The target is a DUF1885 family protein from Paenibacillus.

Target sequence: MSQNAYIRLVKSSAAPEGVTLSDLEQSLHAYQDAVRRTGSQLDWEYENAAFPYTIEPVTPPSEKEPSWLYLRGRESRYRHIALSAIPADTGSEDSCPIVQIALPDGATHGDKSKANELSRFIARSLKAELQLFNGRIMYYNPRK

Starting nanobody, numbered sequentially along the chain shown: EVQLVESGGGLVQAGGSLRLSCVASGIDGSLDFHAWYRQPPGNERDWVATIFFDKITYADSVKGRFTVSRDNAKNTLYLQMNSLEPEDTATYYCWDFLEKIWGQGTLVTVSS

Folding the sequences together gives this model.
């Protein structure tokens, strides 16, 4: 069974209207850039170990356009992670846009570690509420 | 090398039931990115159901009659088909939409 983390884009978040799949891909590139700056100072192989995935858009059969990013592992310690940007439900006033980070079946311990890092990075940059894989909630949004 | 092998097809009377299996071998992916399709004789492949993480969706024509399940320990997807009608006659395929791999199919014939 897959495990999920959820980044909720609440009214006080940086993008309360939601993000696109393209915005998500840019967030992954921003993560890579941040890690690259650190890695180039410490270890020339650190960059690959810090983000050991390729990014592939996925269109589920019942859909016409890509709706998920699949991170395919490039080495045996990392198998896969998936991400999606889900708009608010137009039929519900209590709905908010969400970024979902999923650990598909067969995900490794390494995948879970990286998924946690990515979830926190993206949630912090979006000033969002993060529900972690263990159900714990972290708040990066202003709360007054 | 990834392979998908469907089985469980056969001849069944209208109103009957049949359970199809799709066994994945050599797969690096999970059973989270799959679909069932069917191809009636002389026609194009039609979408039947999608398995995407914990979400399973069905074509309107089979909703309420067909059920998808999976057994990750056996790398097997199942399609339980109830209340079969002659219009359900087709070759049934499982599809890995992440790796873009089709199974070879299993024929289901529903007689009136």
């Amino acid at each position: 069974m897959s495990q999920n983390a959820y980044i909720r884009l609440v009214k006080s978040s940086a993008a309360p209207e939601g993000v696109t799949l393209s915005d998500l891909e840019q967030s992954l590139h921003a993560y890579q850039d941040a890690v690259r700056r650190t890695g180039s100072q410490l270890d020339w192989e650190y960059e690959n170990a810090a983000f050991p995935y390729t990014i592939e858009p996925v269109t589920p059969p019942s859909e016409k356009e890509p709706s998920w990013l699949y991170l395919r592992g490039r080495e045996s310690r990392y198998r896969h992670i998936a991400l999606s940007a889900i708009p608010a439900d137009t039929g519900s006033e209590d709905s908010c846009p969400i970024v979902q980070i999923a650990l598909p079946d067969g995900a490794t311990h390494g995948d879970k570690s990286k998924a946690n890092e990515l979830s926190r990075f993206i949630a912090r940059s979006l000033k969002a509420e993060l529900q972690l894989f263990n159900g714990r909630i972290m708040y990066y949004n202003p709360r007054k | 090398e990834v392979q998908l092998v469907e089985s469980g097809g056969g001849l069944v009377q209208a109103g009957g039931s049949l359970r199809l299996s799709c066994v994945a071998s050599g797969i690096d992916g999970s059973l989270d990115f799959h679909a069932w399709y069917r191809q009636p004789p002389g026609n194009e492949r039609d979408w039947v159901a999608t398995i995407f993480f914990d979400k399973i969706t069905y074509a309107d024509s089979v909703k309420g009659r067909f059920t998808v399940s999976r057994d990750n320990a056996k790398n097997t997807l199942y399609l339980q088909m109830n209340s079969l009608e002659p219009e359900d006659t087709a070759t049934y395929y499982c599809w890995d939409f992440l790796e873009k791999i089709w199974g070879q199919g299993t024929l289901v014939t529903v007689s009136s």

Every structure and every outcome described here is a computational prediction; nothing has been measured in the laboratory.

The first variant carries D54Q/W95F/E99Q, one mutation in CDR2 and two in CDR3. In the parent, which is the starting nanobody, D54 makes no lasting contact with the target and W95 only grazes the target's P61. E99 does more: its negative charge forms a salt bridge with the target's R72. The variant ranks level with the parent, so the parent stays. Q54 now lies loosely near the target's S2, N4 and Q100, while F95 and Q99 have no steady partner. The salt bridge is gone, but a new one appears between the binder's K55 and the target's E63, and D28 settles against R79. These gains may offset the loss, though the three mutations cannot be separated.

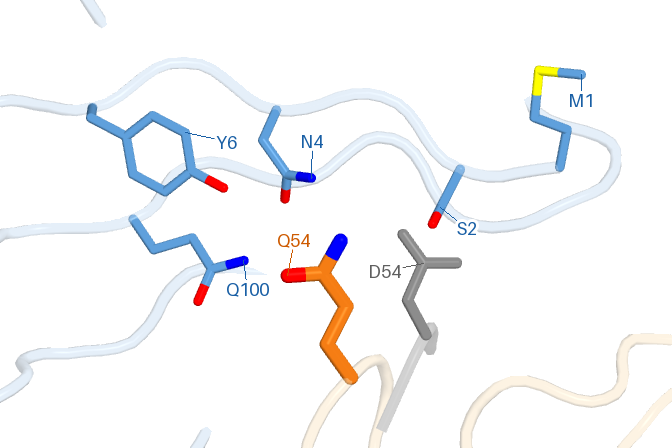
Close-up of D54Q, with the old side chain in gray, the new one in orange and the target's residues, including S2, N4 and Q100, in blue. In every panel, a dashed line is a polar contact in that particular model; the text follows the consensus of the predictions, so the two can differ.

The next variant changes a single CDR1 residue, D28→N. In the parent, D28 sits at the edge of the interface and makes only slight contact with the target's R79. Asparagine is close to aspartate in size but has no charge. This variant ranks higher and becomes the new parent. N28 now forms a hydrogen bond from its own backbone to R79. That bond may contribute to the predicted gain, but it does not depend directly on the new side chain, and losing a negative charge beside an arginine is not an obvious benefit. The contacts explain this result only in part.

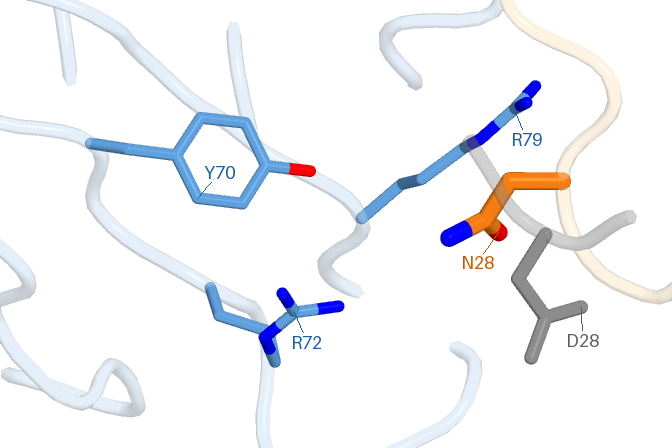
Close-up of D28N beside the target's Y70, R72 and R79.

F33Y/T50S/F52I alters three residues that all touch the target. F33, in CDR1, lies against the target's Y70 and P104. In CDR2, T50 touches P61, and F52 covers P60 and W68. The variant ranks far lower than the parent and is dropped. The model no longer settles on a trustworthy placement for the binder, so no new contacts can be read. One plausible factor is the loss of an aromatic ring at position 52, where the parent's phenylalanine meets a proline and a tryptophan. The added hydroxyl of Y33 could matter too, and the variant cannot apportion the blame.

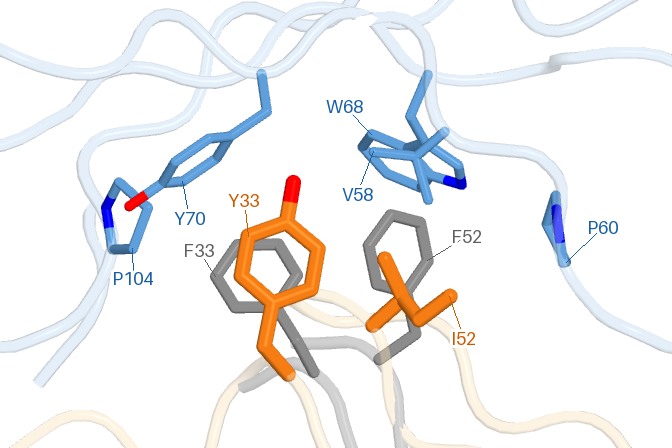
Close-up of F52I and F33Y near the target's P60, W68, Y70 and P104.

F53→L trims another CDR2 aromatic. In the parent, F53 reaches into a greasy patch of the target made by W68, A82, A102 and P104. Leucine is still hydrophobic but smaller and not aromatic. The variant ranks higher, and L53 is carried forward. The new side chain keeps W68 and P104 but gives up the two alanines. Meanwhile its neighbor D54, previously idle, now lies against the target's S2 and hydrogen-bonds to both its side chain and its backbone. A likely reading is that the smaller residue keeps enough hydrophobic contact while the loop gains polar ones.

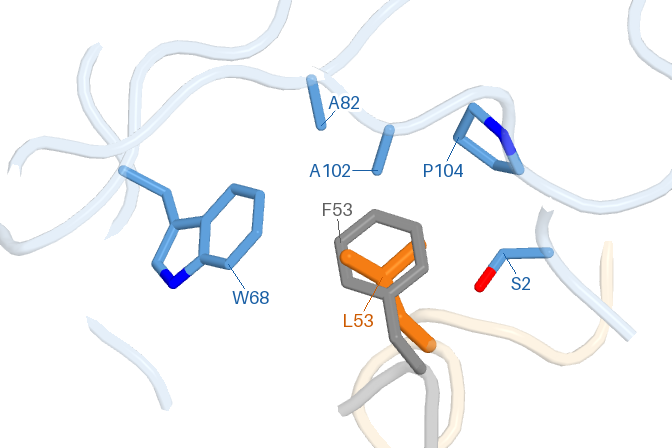
Close-up of F53L with the target's S2, W68, A82, A102 and P104.

Position 28 comes up again with N28→I, which replaces a polar side chain with a branched hydrophobic one. In the current parent, N28 has only light contact with the target's Y70, R72 and R79. The variant ranks about even with the parent, which is retained. I28 has no steady contact with the target at all. Since the light contacts disappear without a clear penalty, they probably contribute little to the predicted binding.

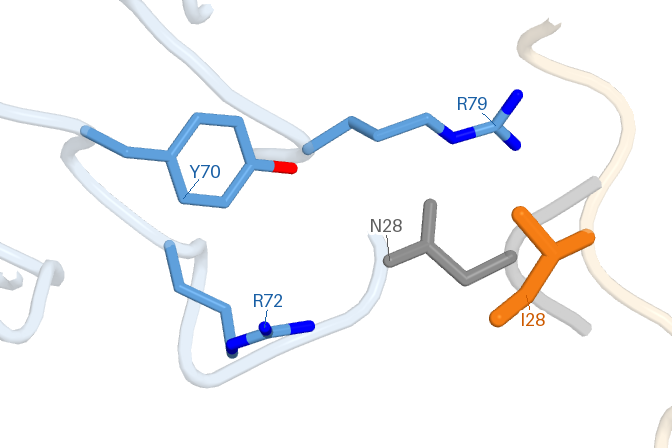
Close-up of N28I near the target's Y70, R72 and R79.

F33Y/D54S/L98G touches three loops at once. F33 rests on the target's Y70 and P104; D54 lies against M1 and S2 and hydrogen-bonds to S2; and L98, in CDR3, covers Y70. The variant ranks far lower, and the parent stands. Again the predicted complex has no dependable arrangement from which to read new contacts. Glycine has no side chain with which to cover Y70, and serine lacks aspartate's charge and reach, so either change could weaken the interface. Which of the three matters most remains open.

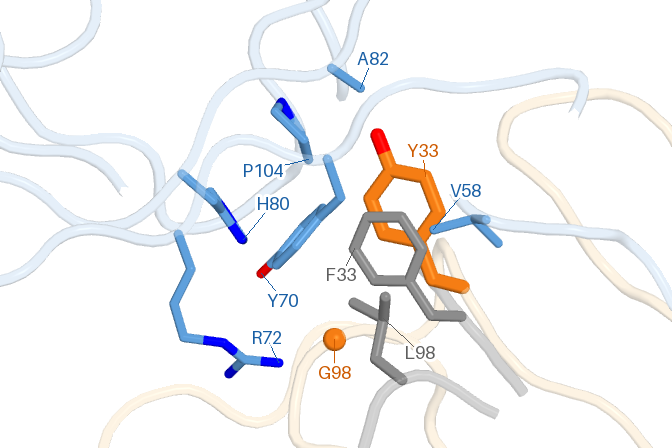
Close-up of F33Y and L98G around the target's Y70, R72 and P104.

G29→V places a branched side chain in CDR1, next to N28. The parent's glycine makes only slight contact with the target's R79. This variant ranks lower, and the parent is kept. Yet the contacts do not simply vanish: V29 and N28 both form backbone hydrogen bonds to R79, F33 reaches W68, and W47 touches P61. In exchange, F33 leaves P104, and D54 loses its hydrogen bond to the backbone of S2 along with its close packing there. Valine is bulkier and less flexible than glycine, so it may shift the loop at the expense of better contacts elsewhere.

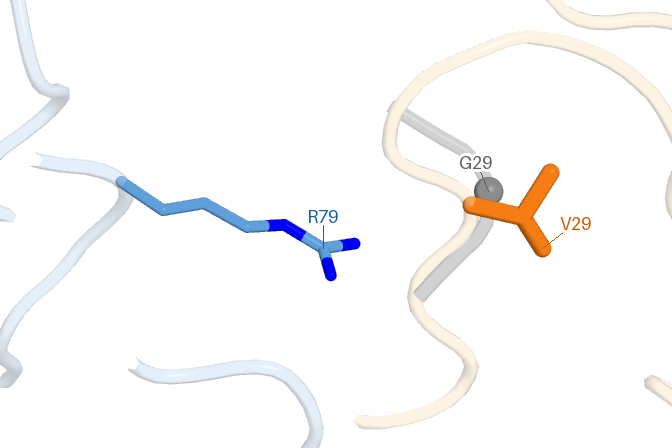
Close-up of G29V beside the target's R79.

In F33Y/D54G/L98F, the same three positions change as in an earlier variant, but with a different residue at two of them. The parent's F33 still lies on the target's Y70 and P104, D54 still bonds to S2, and L98 still covers Y70. The variant ranks far below the parent and is not carried forward. The model offers no reliable placement here either. Glycine at position 54 removes the carboxylate that bonds to S2, which plausibly hurts, but Y33 and F98 arrive at the same time and their effects cannot be told apart.

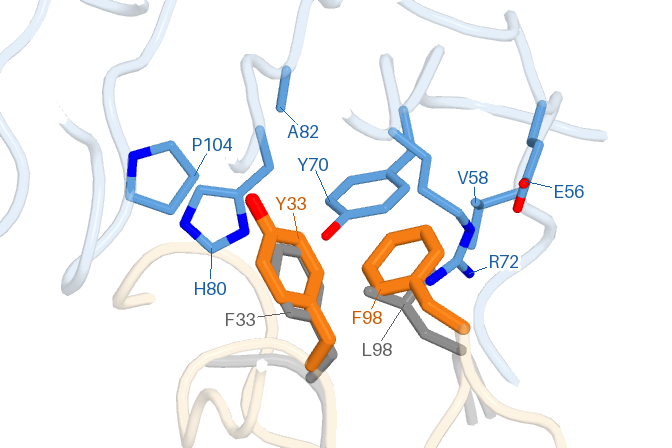
Close-up of L98F and F33Y near the target's Y70, R72, H80 and P104.

I27L/D32E/F97Y is made of conservative-looking exchanges. I27, in CDR1, just brushes the target's R79. D32, also in CDR1, touches P104, and its side chain hydrogen-bonds to the backbone of D105. F97, in CDR3, lies against V58, P60 and P61. Despite the similar chemistry, the variant ranks far lower, and the parent remains. No trustworthy arrangement emerges. Glutamate keeps aspartate's charge but is longer, and tyrosine brings a polar hydroxyl to a largely hydrophobic spot; either might disturb the fit, and the variant does not say which does.

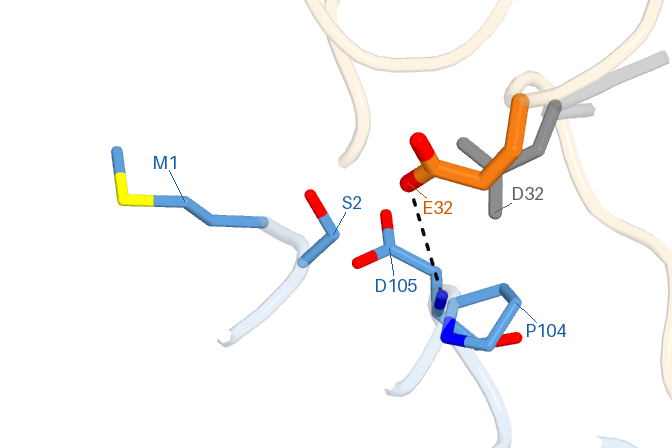
Close-up of D32E with the target's M1, S2, P104 and D105.

K55→Q removes a positive charge from CDR2. In the parent, K55 has no steady contact with the target. The variant ranks on a par with the parent, which is left unchanged. Q55 has no steady contact either, and the only notable difference is that the framework residue Y37 now touches the target's P61. A side chain without a partner can plausibly lose its charge at little predicted cost.

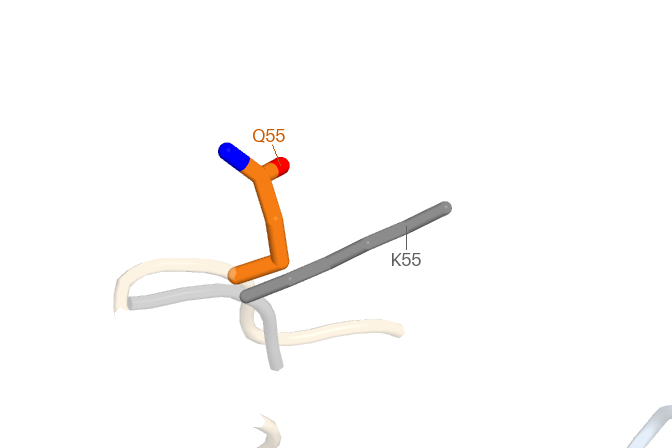
Close-up of K55Q, where no target residue is close enough to be drawn.

With E99→Y, a charged CDR3 residue becomes a large aromatic one. E99 forms the salt bridge with the target's R72. The variant ranks lower, and E99 is retained. Y99 still lies near R72 but makes only faint contact. The most direct inference is that a neutral ring does not replace the attraction between opposite charges.

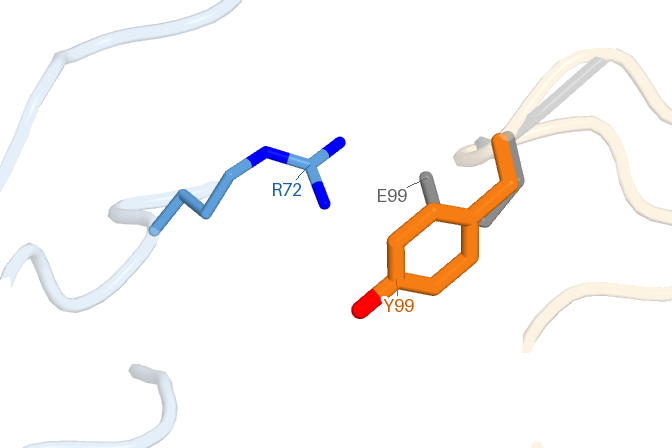
Close-up of E99Y beside the target's R72.

L98→F now appears alone. In the parent, L98 covers the target's Y70. Phenylalanine is larger, flat and aromatic, and could in principle cover more. The variant ranks far lower than the parent, so L98 stays. F98 actually makes more contacts, touching Y70, H80 and P104 and forming a backbone hydrogen bond to R72. The cost appears nearby: F33 moves off Y70 and P104 onto W68 and A82, and L53 loses P104. The bigger ring probably crowds its neighbors. This also suggests that F98 alone could account for much of the fall seen when it was combined with Y33 and G54.

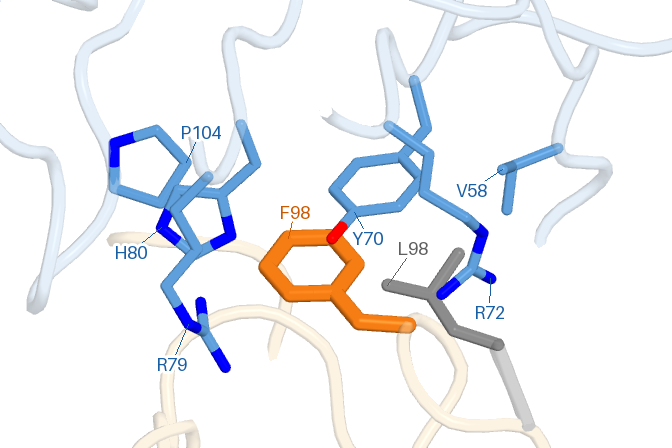
Close-up of L98F with the target's Y70, R72, H80 and P104.

I27M/N28Q/F33A keeps to CDR1. I27 and N28 make only slight contacts, mostly with the target's R79, whereas F33 rests firmly on Y70 and P104. The variant ranks neither clearly above nor clearly below the parent, which is kept. M27 and Q28 still brush R79, and A33 touches nothing steadily. Elsewhere, F52 and L98 reach V58, and T57 hydrogen-bonds to S62, while T50 leaves P61 and D54 loses its packing on S2. The new contacts may compensate for the missing ring, so F33 looks less indispensable than its contacts suggest.

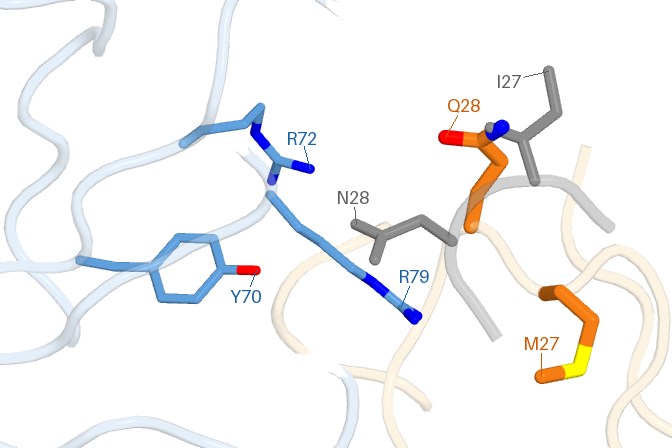
Close-up of N28Q and I27M near the target's Y70, R72 and R79.

K55Q/F97L/L98I combines a CDR2 mutation with two in CDR3. K55 has no steady partner, F97 lies on the target's V58, P60 and P61, and L98 covers Y70. This variant ranks higher and becomes the parent. L97 keeps only P61, but I98 holds Y70 and adds a backbone hydrogen bond to R72. W47 also reaches P61, F52 reaches V58, and L53 reaches A102, although D54 gives up its packing on S2. Because K55Q alone made no clear difference, the gain probably comes from the CDR3 pair. Compact aliphatic side chains seem to let the surrounding residues fit well, but the two mutations are not separated.

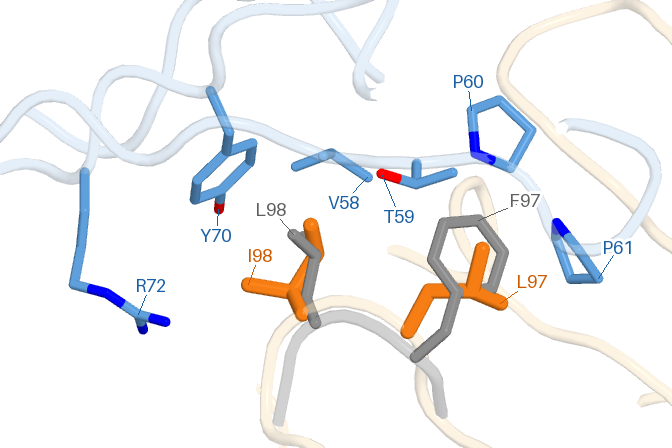
Close-up of F97L and L98I around the target's V58, P60, P61, Y70 and R72.

N28→E puts a negative charge back at position 28, on a longer side chain than the original aspartate. In the present parent, N28 lies against the target's R79 and hydrogen-bonds to it through its backbone. The variant ranks alongside the parent, with no clear gain, so N28 remains. E28 keeps the backbone bond and adds a salt bridge with R79. The extra charge pairing makes chemical sense, yet brings no visible predicted advantage, perhaps because this edge of the interface contributes little.

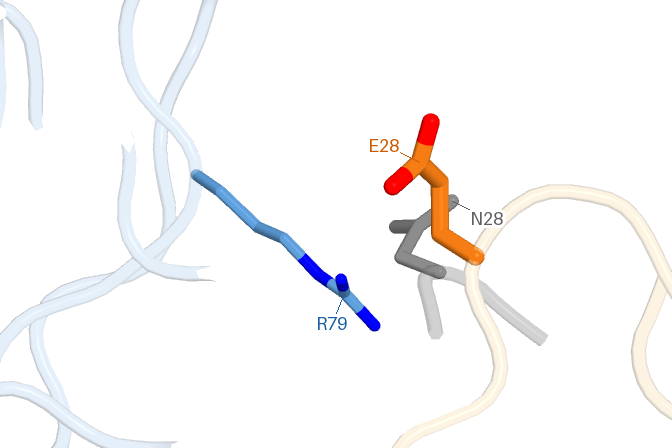
Close-up of N28E beside the target's R79.

The overall best is therefore the parent that carries D28N, F53L, K55Q, F97L and L98I, and it ranks far higher than the starting nanobody.

Final sequence: EVQLVESGGGLVQAGGSLRLSCVASGINGSLDFHAWYRQPPGNERDWVATIFLDQITYADSVKGRFTVSRDNAKNTLYLQMNSLEPEDTATYYCWDLIEKIWGQGTLVTVSS

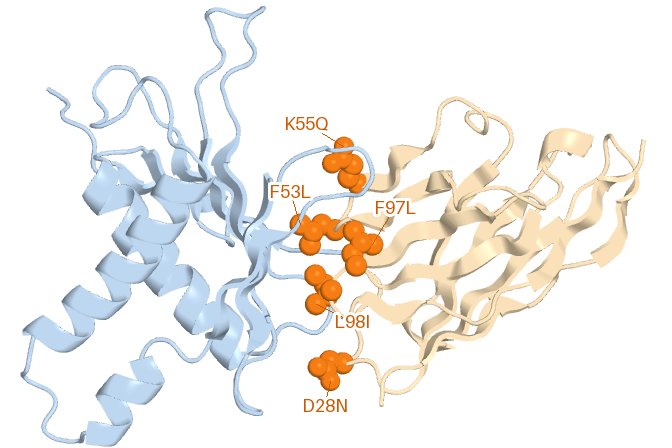
The whole final complex, with the target in pale blue, the binder in pale orange and the side chains that differ from the start shown as orange spheres.

What the predictions favor on this target is a mostly hydrophobic surface pinned by a few well-placed polar contacts. In CDR2, F52 covers V58, P60 and W68, and L53 fits against W68, A102 and P104; at position 53, leucine is favored over phenylalanine. In CDR3, L97 and I98 meet P61 and Y70. Compact aliphatic residues suit this pair, and phenylalanine at position 98 is best avoided, since it ranks far lower even alone.

Around that core, charge and polarity matter where a partner is available. E99 pairs with R72, and tyrosine there is disfavored, although glutamine was tolerated in one early combination. D32 bonds to the backbone of D105 and D54 to S2, so both are sensible to keep, but their replacements were tried only alongside other mutations. F33 carries the same doubt: tyrosine appears only in combinations that fall far, while alanine appears in one that holds level.

The edge near R79 is more forgiving. Asparagine ranks above the original aspartate at position 28, but isoleucine and glutamate do about as well as asparagine. Position 29 is best left as glycine, and position 55, which has no steady partner, accepts glutamine. The broader lesson is to judge a mutation by what it does to its neighbors as well as by the contacts it makes itself: F98 gains contacts and ranks far lower, while L53 loses some and ranks higher.